The surface this nanobody covers belongs to an OmpR/PhoB-type domain-containing protein from Sphingomonas. It spans helices, strands and loops, and mixes hydrophobic side chains with both acidic and basic ones.

Target sequence: MASSAFFGERPGARWRPVIDCRTAIARRGALTLMDDPIEILRHGVPMGLSPTETALIALLVRRGRATQGEIAALFADVGSSAAHLSVNIFRIRRKFAAAGAPDPVEVLRGWGLRLRVEPDARGSTSLWIGGSGDIAAGMTR

Starting nanobody sequence: QVQLVESGGGLVQAEGSLRLSCLVSGDVFSLDLMGWYRQAPGKQREFVARINSDDETEYADSVRGRFTISKDNSKKTLYLQMGSLQPEDTAVYYCRLLVARSYWGQGTQVTVSS

Predicted complex (target, then binder):
């Protein structure tokens, strides 16, 4: 590793994200999926999800819904197992409830999960995927 | 385990072209959201382009019209065609893949001389 460009390594310089590395990757209703680090915001406020919970919600924000197979593959990617799905859903629901948010997960028995979309401040439930203009998504909405 | 290997960087004259490639290895259930970022000396890493599984693309304003992102799912390869290159495009270019987490390549140097 040629390590010449690591955060905080240069004398007298503290690296800042060029466009605030926290660009929005996707939005659906009240939820925003941020990049680097991967994080879920609700109305601009971090939801405090664990890595596995974040991965699951991020998938649902991007796709709207996910099959059992897609969820299993996602859990395997994070070093977990589909056997832990119920616990992760429970924890997600508790964190959303603590924030005063509606339950974001709908179980489609025999098929998978669907995102239950809470409208944003303007009443929209629309999906938006990836654009350069959404750097400040965490400041408003 | 997912690994990303960039190639295609190098030295090129202003107004020249380069094509970057990013080979994705390991078990991935989908090539979902992929992108290119760059980091110039003394600057922070910045977004260049991204493409999703539906082939929808987005570009930074500074490269729109000059760069084209594409992918080949059968070869598990992401591409960035860079045209009309200028000295300010000089940077290390990184590919990125989002699955459950972000995976980053090691980077490939692009140097554009006047």
């Amino acid at each position: 590793m040629a390590s010449s460009a690591f955060f905080g390594e240069r004398p007298g310089a503290r690296w800042r994200p060029v466009i605030d590395c926290r660009t929005a990757i996707a939005r659906r209703g009240a939820l925003t999926l941020m990049d680097d680090p991967i994080e879920i915001l609700r109305h601009g406020v971090p939801m405090g999800l664990s890595p596995t919970e974040t991965a699951l919600i991020a998938l649902l924000v991007r796709r709207g819904r996910a099959t059992q197979g897609e969820i299993a593959a996602l859990f395997a990617d994070v070093g977990s197992s589909a056997a832990h799905l119920s616990v992760n859903i429970f924890r997600i629901r508790r964190k959303f409830a603590a924030a005063g948010a509606p339950d974001p997960v709908e179980v489609l028995r025999g098929w998978g999960l669907r995102l239950r979309v809470e409208p944003d401040a303007r009443g929209s439930t629309s999906l938006w995927i990836g654009g350069s203009g959404d750097i400040a998504a965490g400041m408003t909405r | 385990q997912v690994q990303l290997v960039e190639s295609g960087g190098g030295l090129v004259q202003a107004e020249g072209s380069l094509r970057l490639s990013c080979l994705v290895s390991g078990d991935v259930f989908s090539l979902d959201l992929m992108g290119w970022y760059r980091q110039a000396p003394g600057k922070q890493r910045e977004f260049v382009a991204r493409i999703n599984s539906d082939d929808e693309t987005e570009y930074a304003d500074s490269v729109r019209g000059r760069f084209t992102i594409s992918k080949d799912n059968s070869k598990k390869t992401l591409y960035l065609q860079m045209g009309s290159l200028q000295p300010e495009d000089t940077a290390v270019y990184y590919c990125r893949l989002l699955v459950a987490r972000s995976y980053w390549g090691q980077g490939t140097q692009v140097t554009v001389s006047s």

Every structure and every change in binding described here is computed, not measured. Residues are numbered sequentially along each chain, not by an antibody scheme, and belong to the binder unless marked as the target's. Each variant is made from, and compared with, the best design so far, called the incumbent.

## R50K in CDR2

Does R50K bring a gain, a loss or no change? No real change is predicted, and the starting design remains the incumbent. R50 rests against target G130, whereas lysine only grazes it. That contact seems to matter little here, at least while the positive charge is preserved.

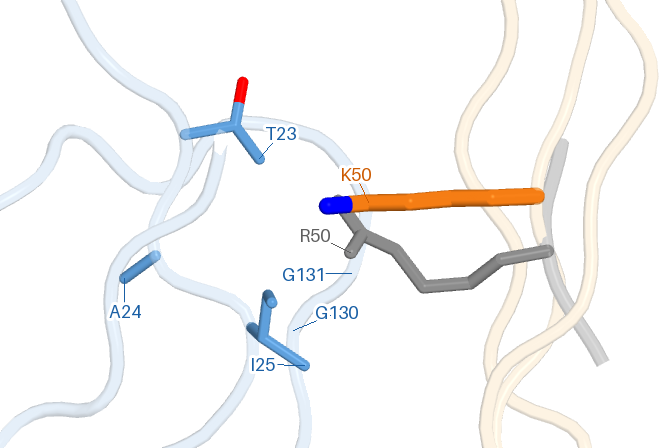
R50K is shown with the old side chain in gray, the new one in orange, and target T23, A24, I25, G130 and G131 in blue. Here and below, any dashes link polar atoms that lie close in one sampled model; a bond that most other predictions lack is treated as absent in the text.

## Y103K in CDR3

What does Y103K do to affinity? It lowers the predicted affinity, so tyrosine stays. Y103 hydrogen-bonds to target D77. Lysine might seem a natural partner for that acid, yet the variant cannot be placed reliably on the target, suggesting that a flexible positive side chain is no substitute for a hydroxyl on a rigid ring.

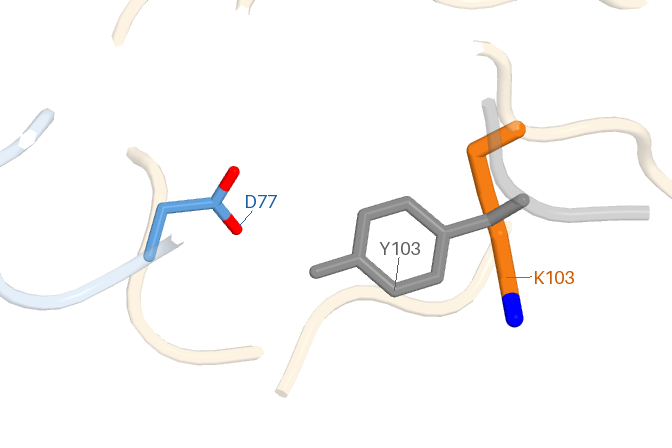
Y103K is shown with target D77.

## R96Y in CDR3

Is R96Y harmful or helpful? Neither, according to the prediction, and it is not adopted. R96 forms a salt bridge with target D35. Tyrosine hydrogen-bonds to the same acid and lies against both it and target I25, while the binder shifts and R101 loses its hydrogen bond to the backbone of target D77. The gains and losses may cancel.

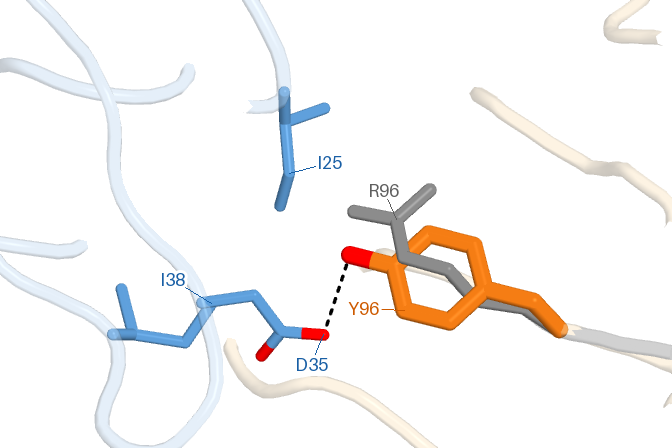
R96Y is shown with target I25, D35 and I38, with the old binder superimposed on the new pose.

## R96A in CDR3

Can R96A be regarded as beneficial? No, it is predicted to be detrimental, and R96 stays. Alanine cannot make the salt bridge to target D35, and no dependable binding arrangement emerges. Together with the tyrosine result, this suggests that the position needs to reach that acid with a polar group, charged or not.

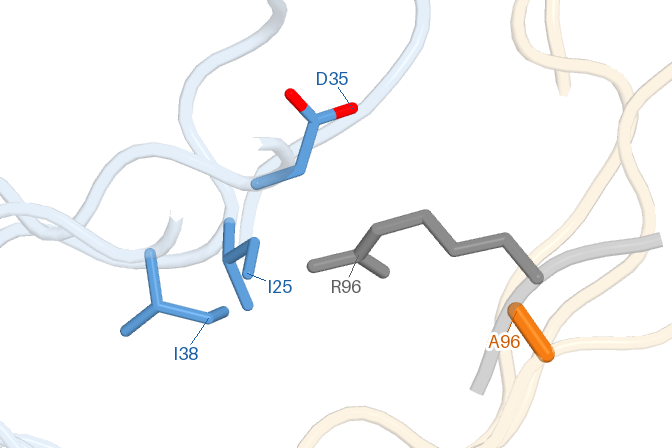
R96A is shown with target I25, D35 and I38.

## L98D in CDR3

If we make L98D, do we lose affinity? Yes, predicted affinity falls, and the edit is dropped. L98 nestles against target I25, I38 and R62, but with aspartate the binder's placement becomes uncertain. Burying a charge beside the isoleucines probably costs more than the nearby arginine can repay.

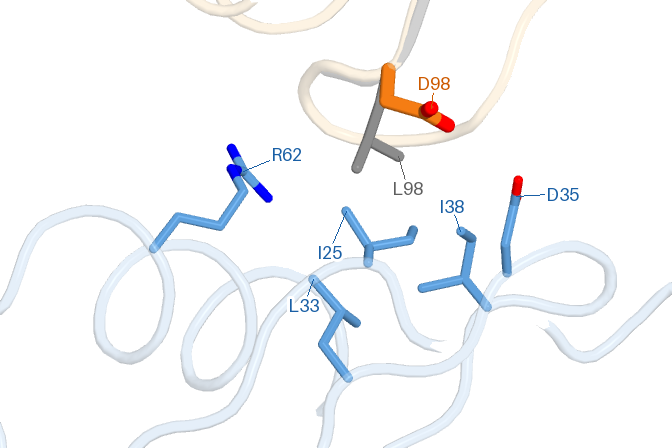
L98D is shown on the earlier design's pose, with target I25, L33, D35, I38 and R62.

## L33Q in CDR1

Does L33Q damage binding? It does; modelled binding suffers, so leucine is retained. The binder's L33 only brushes target I25, yet the glutamine variant finds no convincing fit. So light a contact does not explain the loss, though leucine may help support the binding loops.

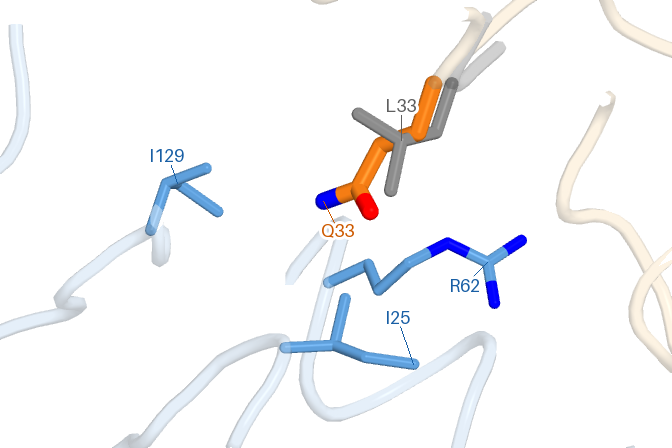
L33Q is shown with target I25, R62 and I129.

## A100G in CDR3

Is A100G a gain, a loss or neither? It is a predicted gain, and this variant becomes the incumbent. A100 touches target L74, D77 and V78, and its backbone hydrogen-bonds to that aspartate. Glycine keeps only the backbone bond, but the binder shifts: F29 meets target L74, N52 meets target I129, and the R101 backbone bonds to target D77. Removing the methyl group may let the loop settle more comfortably against the helix.

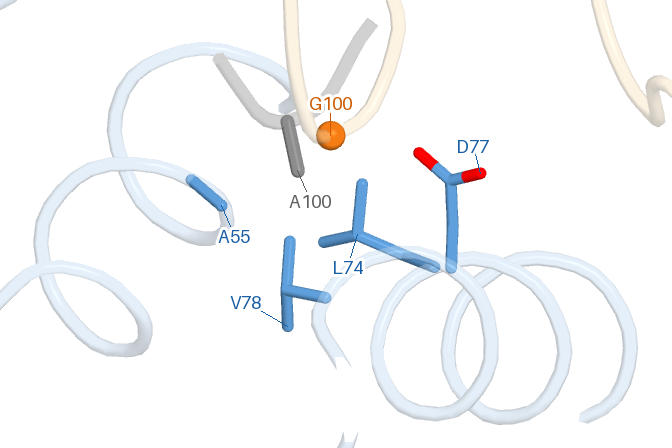
A100G is shown with target A55, L74, D77 and V78.

## R50E in CDR2

What happens to affinity with R50E? It is predicted to drop sharply, and the incumbent stands. In the incumbent, R50 hydrogen-bonds to target T23 and the backbone of target G130, and lies along target I25 and I129. The glutamate variant has no trustworthy placement. Unlike the lysine tolerated earlier, glutamate reverses the charge and cannot donate hydrogen bonds, and target D35 may repel it.

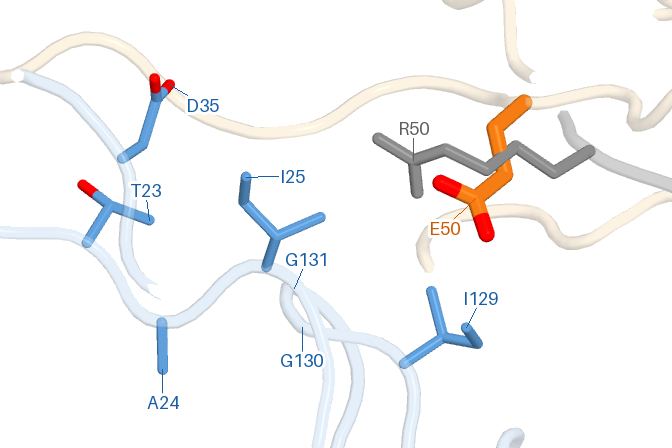
R50E is shown with target T23, A24, I25, D35, I129, G130 and G131.

## V99F in CDR3

Does V99F harm or help? It is predicted to help, and joins A100G in the incumbent. V99 offers a backbone hydrogen bond to target R62. Phenylalanine keeps this and sets its ring against target L59, A73, L74 and D77. The binder shifts and F29 leaves target L74, but covering this largely hydrophobic helical patch plausibly outweighs that loss.

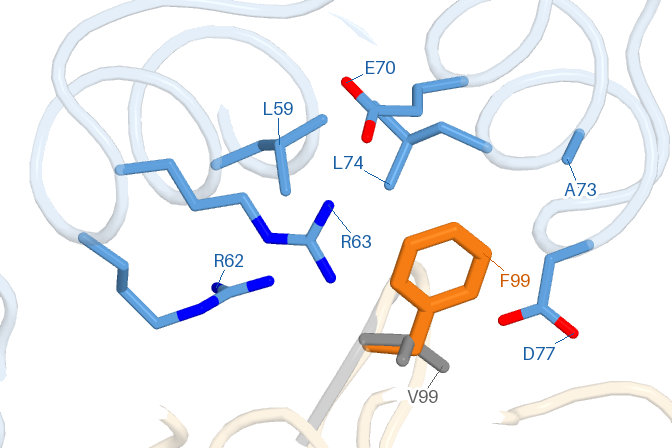
V99F is shown with target L59, R62, R63, E70, A73, L74 and D77.

## Y103N in CDR3

Can we count Y103N as beneficial? No, it is computed to be strongly detrimental, and is discarded. Y103 both leans on target D77 and hydrogen-bonds to it, whereas asparagine holds no lasting contact. The binder moves, bringing F29 onto target A76 and bonding the F29 and S30 backbones to target D77. Meanwhile N52, L98 and F99 lose contact with target I129, R62 and L59, respectively. As with lysine, the likely lesson is that tyrosine's reach and rigidity help anchor the interface.

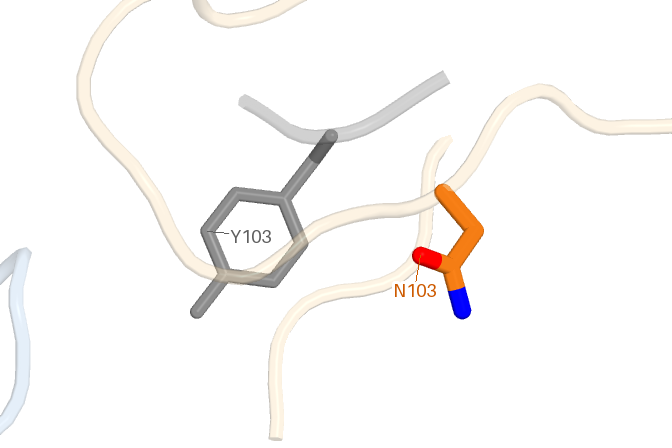
Y103N is shown with the old binder superimposed on the new pose and no target residue near enough to draw.

## D32Y in CDR1

If we make D32Y, does affinity fall? No, predicted affinity rises greatly, and the edit enters the incumbent. D32 forms salt bridges with target R62 and R63, while tyrosine merely skims the former. Elsewhere, the L31 backbone now bonds to target R62, L31 touches target E70, and N52 bonds to the backbone of target R62. In exchange, L33 leaves target I25, and both the L98 contact and the F99 backbone bond with target R62 disappear.

Tyrosine's own contact does not explain so large a gain. Replacing aspartate may free the target's arginines to take other partners.

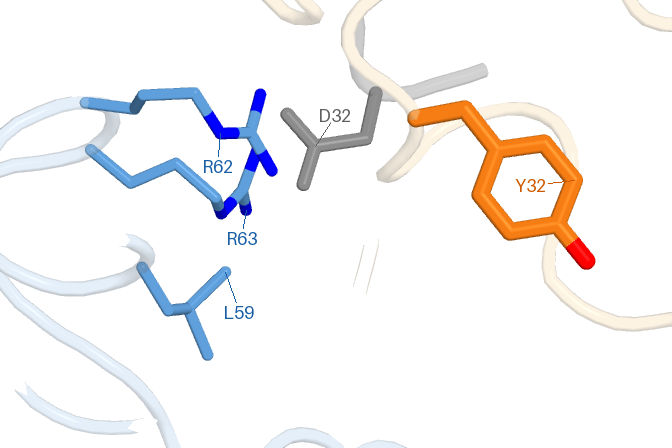
D32Y is shown with target L59, R62 and R63.

## S53D in CDR2

Is binding damaged by S53D? It is; predicted binding weakens, and serine stays. S53 hydrogen-bonds to target R63. Aspartate presses against that residue and forms salt bridges with both it and target R62, but R50 loses target I129 and N52 loses its bond to the backbone of target R62. The new charge pairs may not repay the disturbed contacts and the cost of stripping water from an acid.

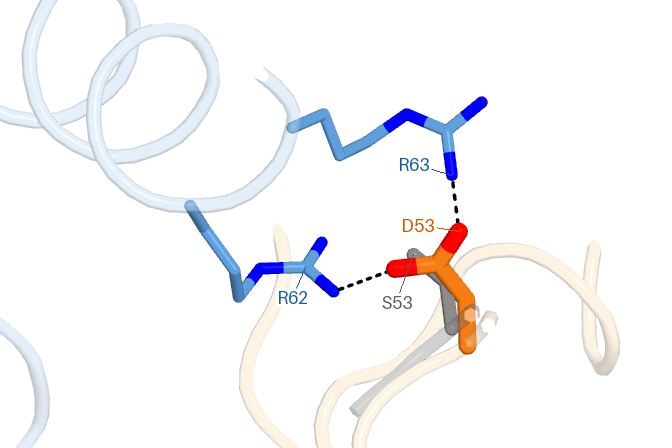
S53D is shown with target R62 and R63.

## G100T in CDR3

Gain, loss or no change from G100T? A large loss is predicted, so glycine remains. G100 bonds to target D77 through its backbone. Threonine also hydrogen-bonds to that acid and fits against target A55, L74, D77 and V78, while V28 gains target A73 and L98 gains target I38. However, F99 loses target L59, and the R101 backbone bond to target D77 breaks. Since alanine also trails glycine, a side chain here probably keeps the loop from seating well.

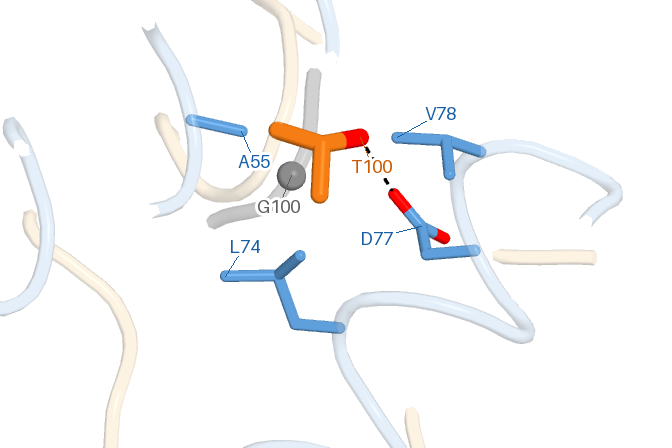
G100T is shown with target A55, L74, D77 and V78.

## E56Y in CDR2

What does E56Y do to affinity? Nothing meaningful; predicted affinity holds steady, and the incumbent is unchanged. E56 scarcely reaches target L127, whereas tyrosine spreads over target L127, W128 and I129. The contacts do not explain why this added coverage brings no benefit.

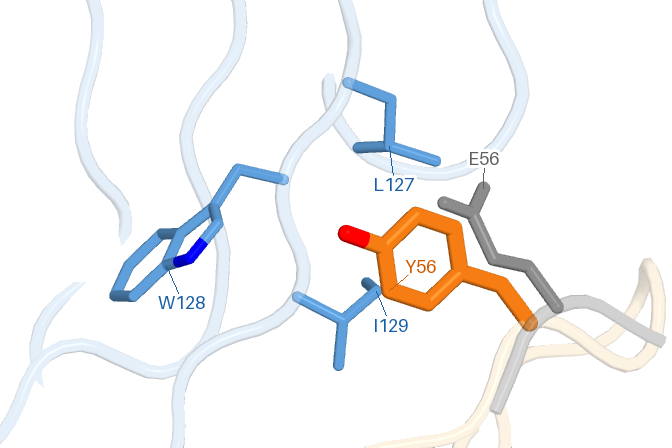
E56Y is shown with target L127, W128 and I129.

## L33T in CDR1

Is L33T harmful or helpful? Very harmful, by the prediction, and it is not kept. The binder's L33 now rests against target R62, and with threonine no reliable complex emerges. Both threonine and glutamine are more polar than leucine, so this position appears to need hydrophobic bulk.

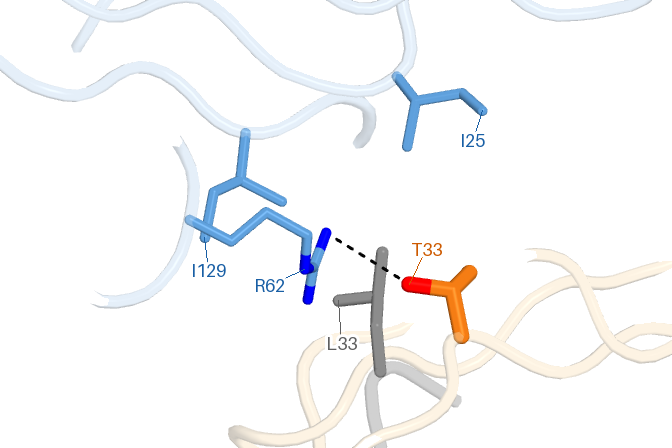
L33T is shown with target I25, R62 and I129.

## What this target asks of a binder

The best design overall carries A100G, V99F and D32Y. It is predicted to bind far better than the starting nanobody, and its interface is modelled with confidence.

Final sequence: QVQLVESGGGLVQAEGSLRLSCLVSGDVFSLYLMGWYRQAPGKQREFVARINSDDETEYADSVRGRFTISKDNSKKTLYLQMGSLQPEDTAVYYCRLLFGRSYWGQGTQVTVSS

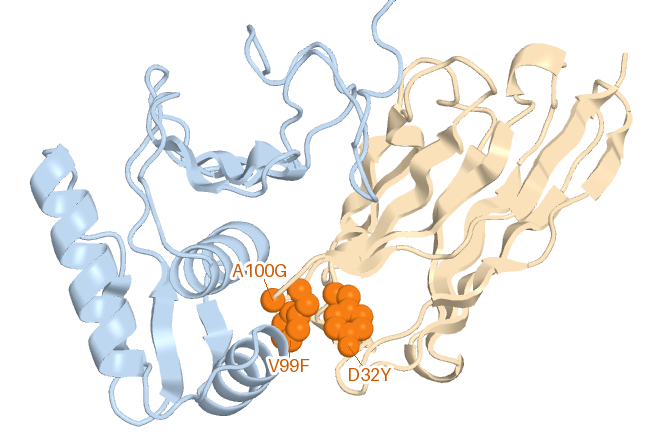
The final complex is shown with the target in pale blue, the binder in pale orange and the side chains that differ from the start as orange spheres.

The predictions favor a CDR3 that surrounds target D77 with the backbones of G100 and R101 and the ring and hydroxyl of Y103, while an aromatic F99 covers the helical patch at target L59, A73 and L74. They also favor leucine at binder positions 33 and 98, a long hydrogen-bond donor at 96 for target D35, and a positive side chain at 50 near target G130. Around target R62 and R63, they prefer neutral partners, namely the L31 backbone, N52 and S53, along with tyrosine at 32.

The same predictions argue against acids at binder positions 32, 50, 53 and 98, even where a salt bridge is on offer. They also discourage polar replacements at 33, trimming 96 to alanine, adding a side chain at 100, and giving up the tyrosine at 103.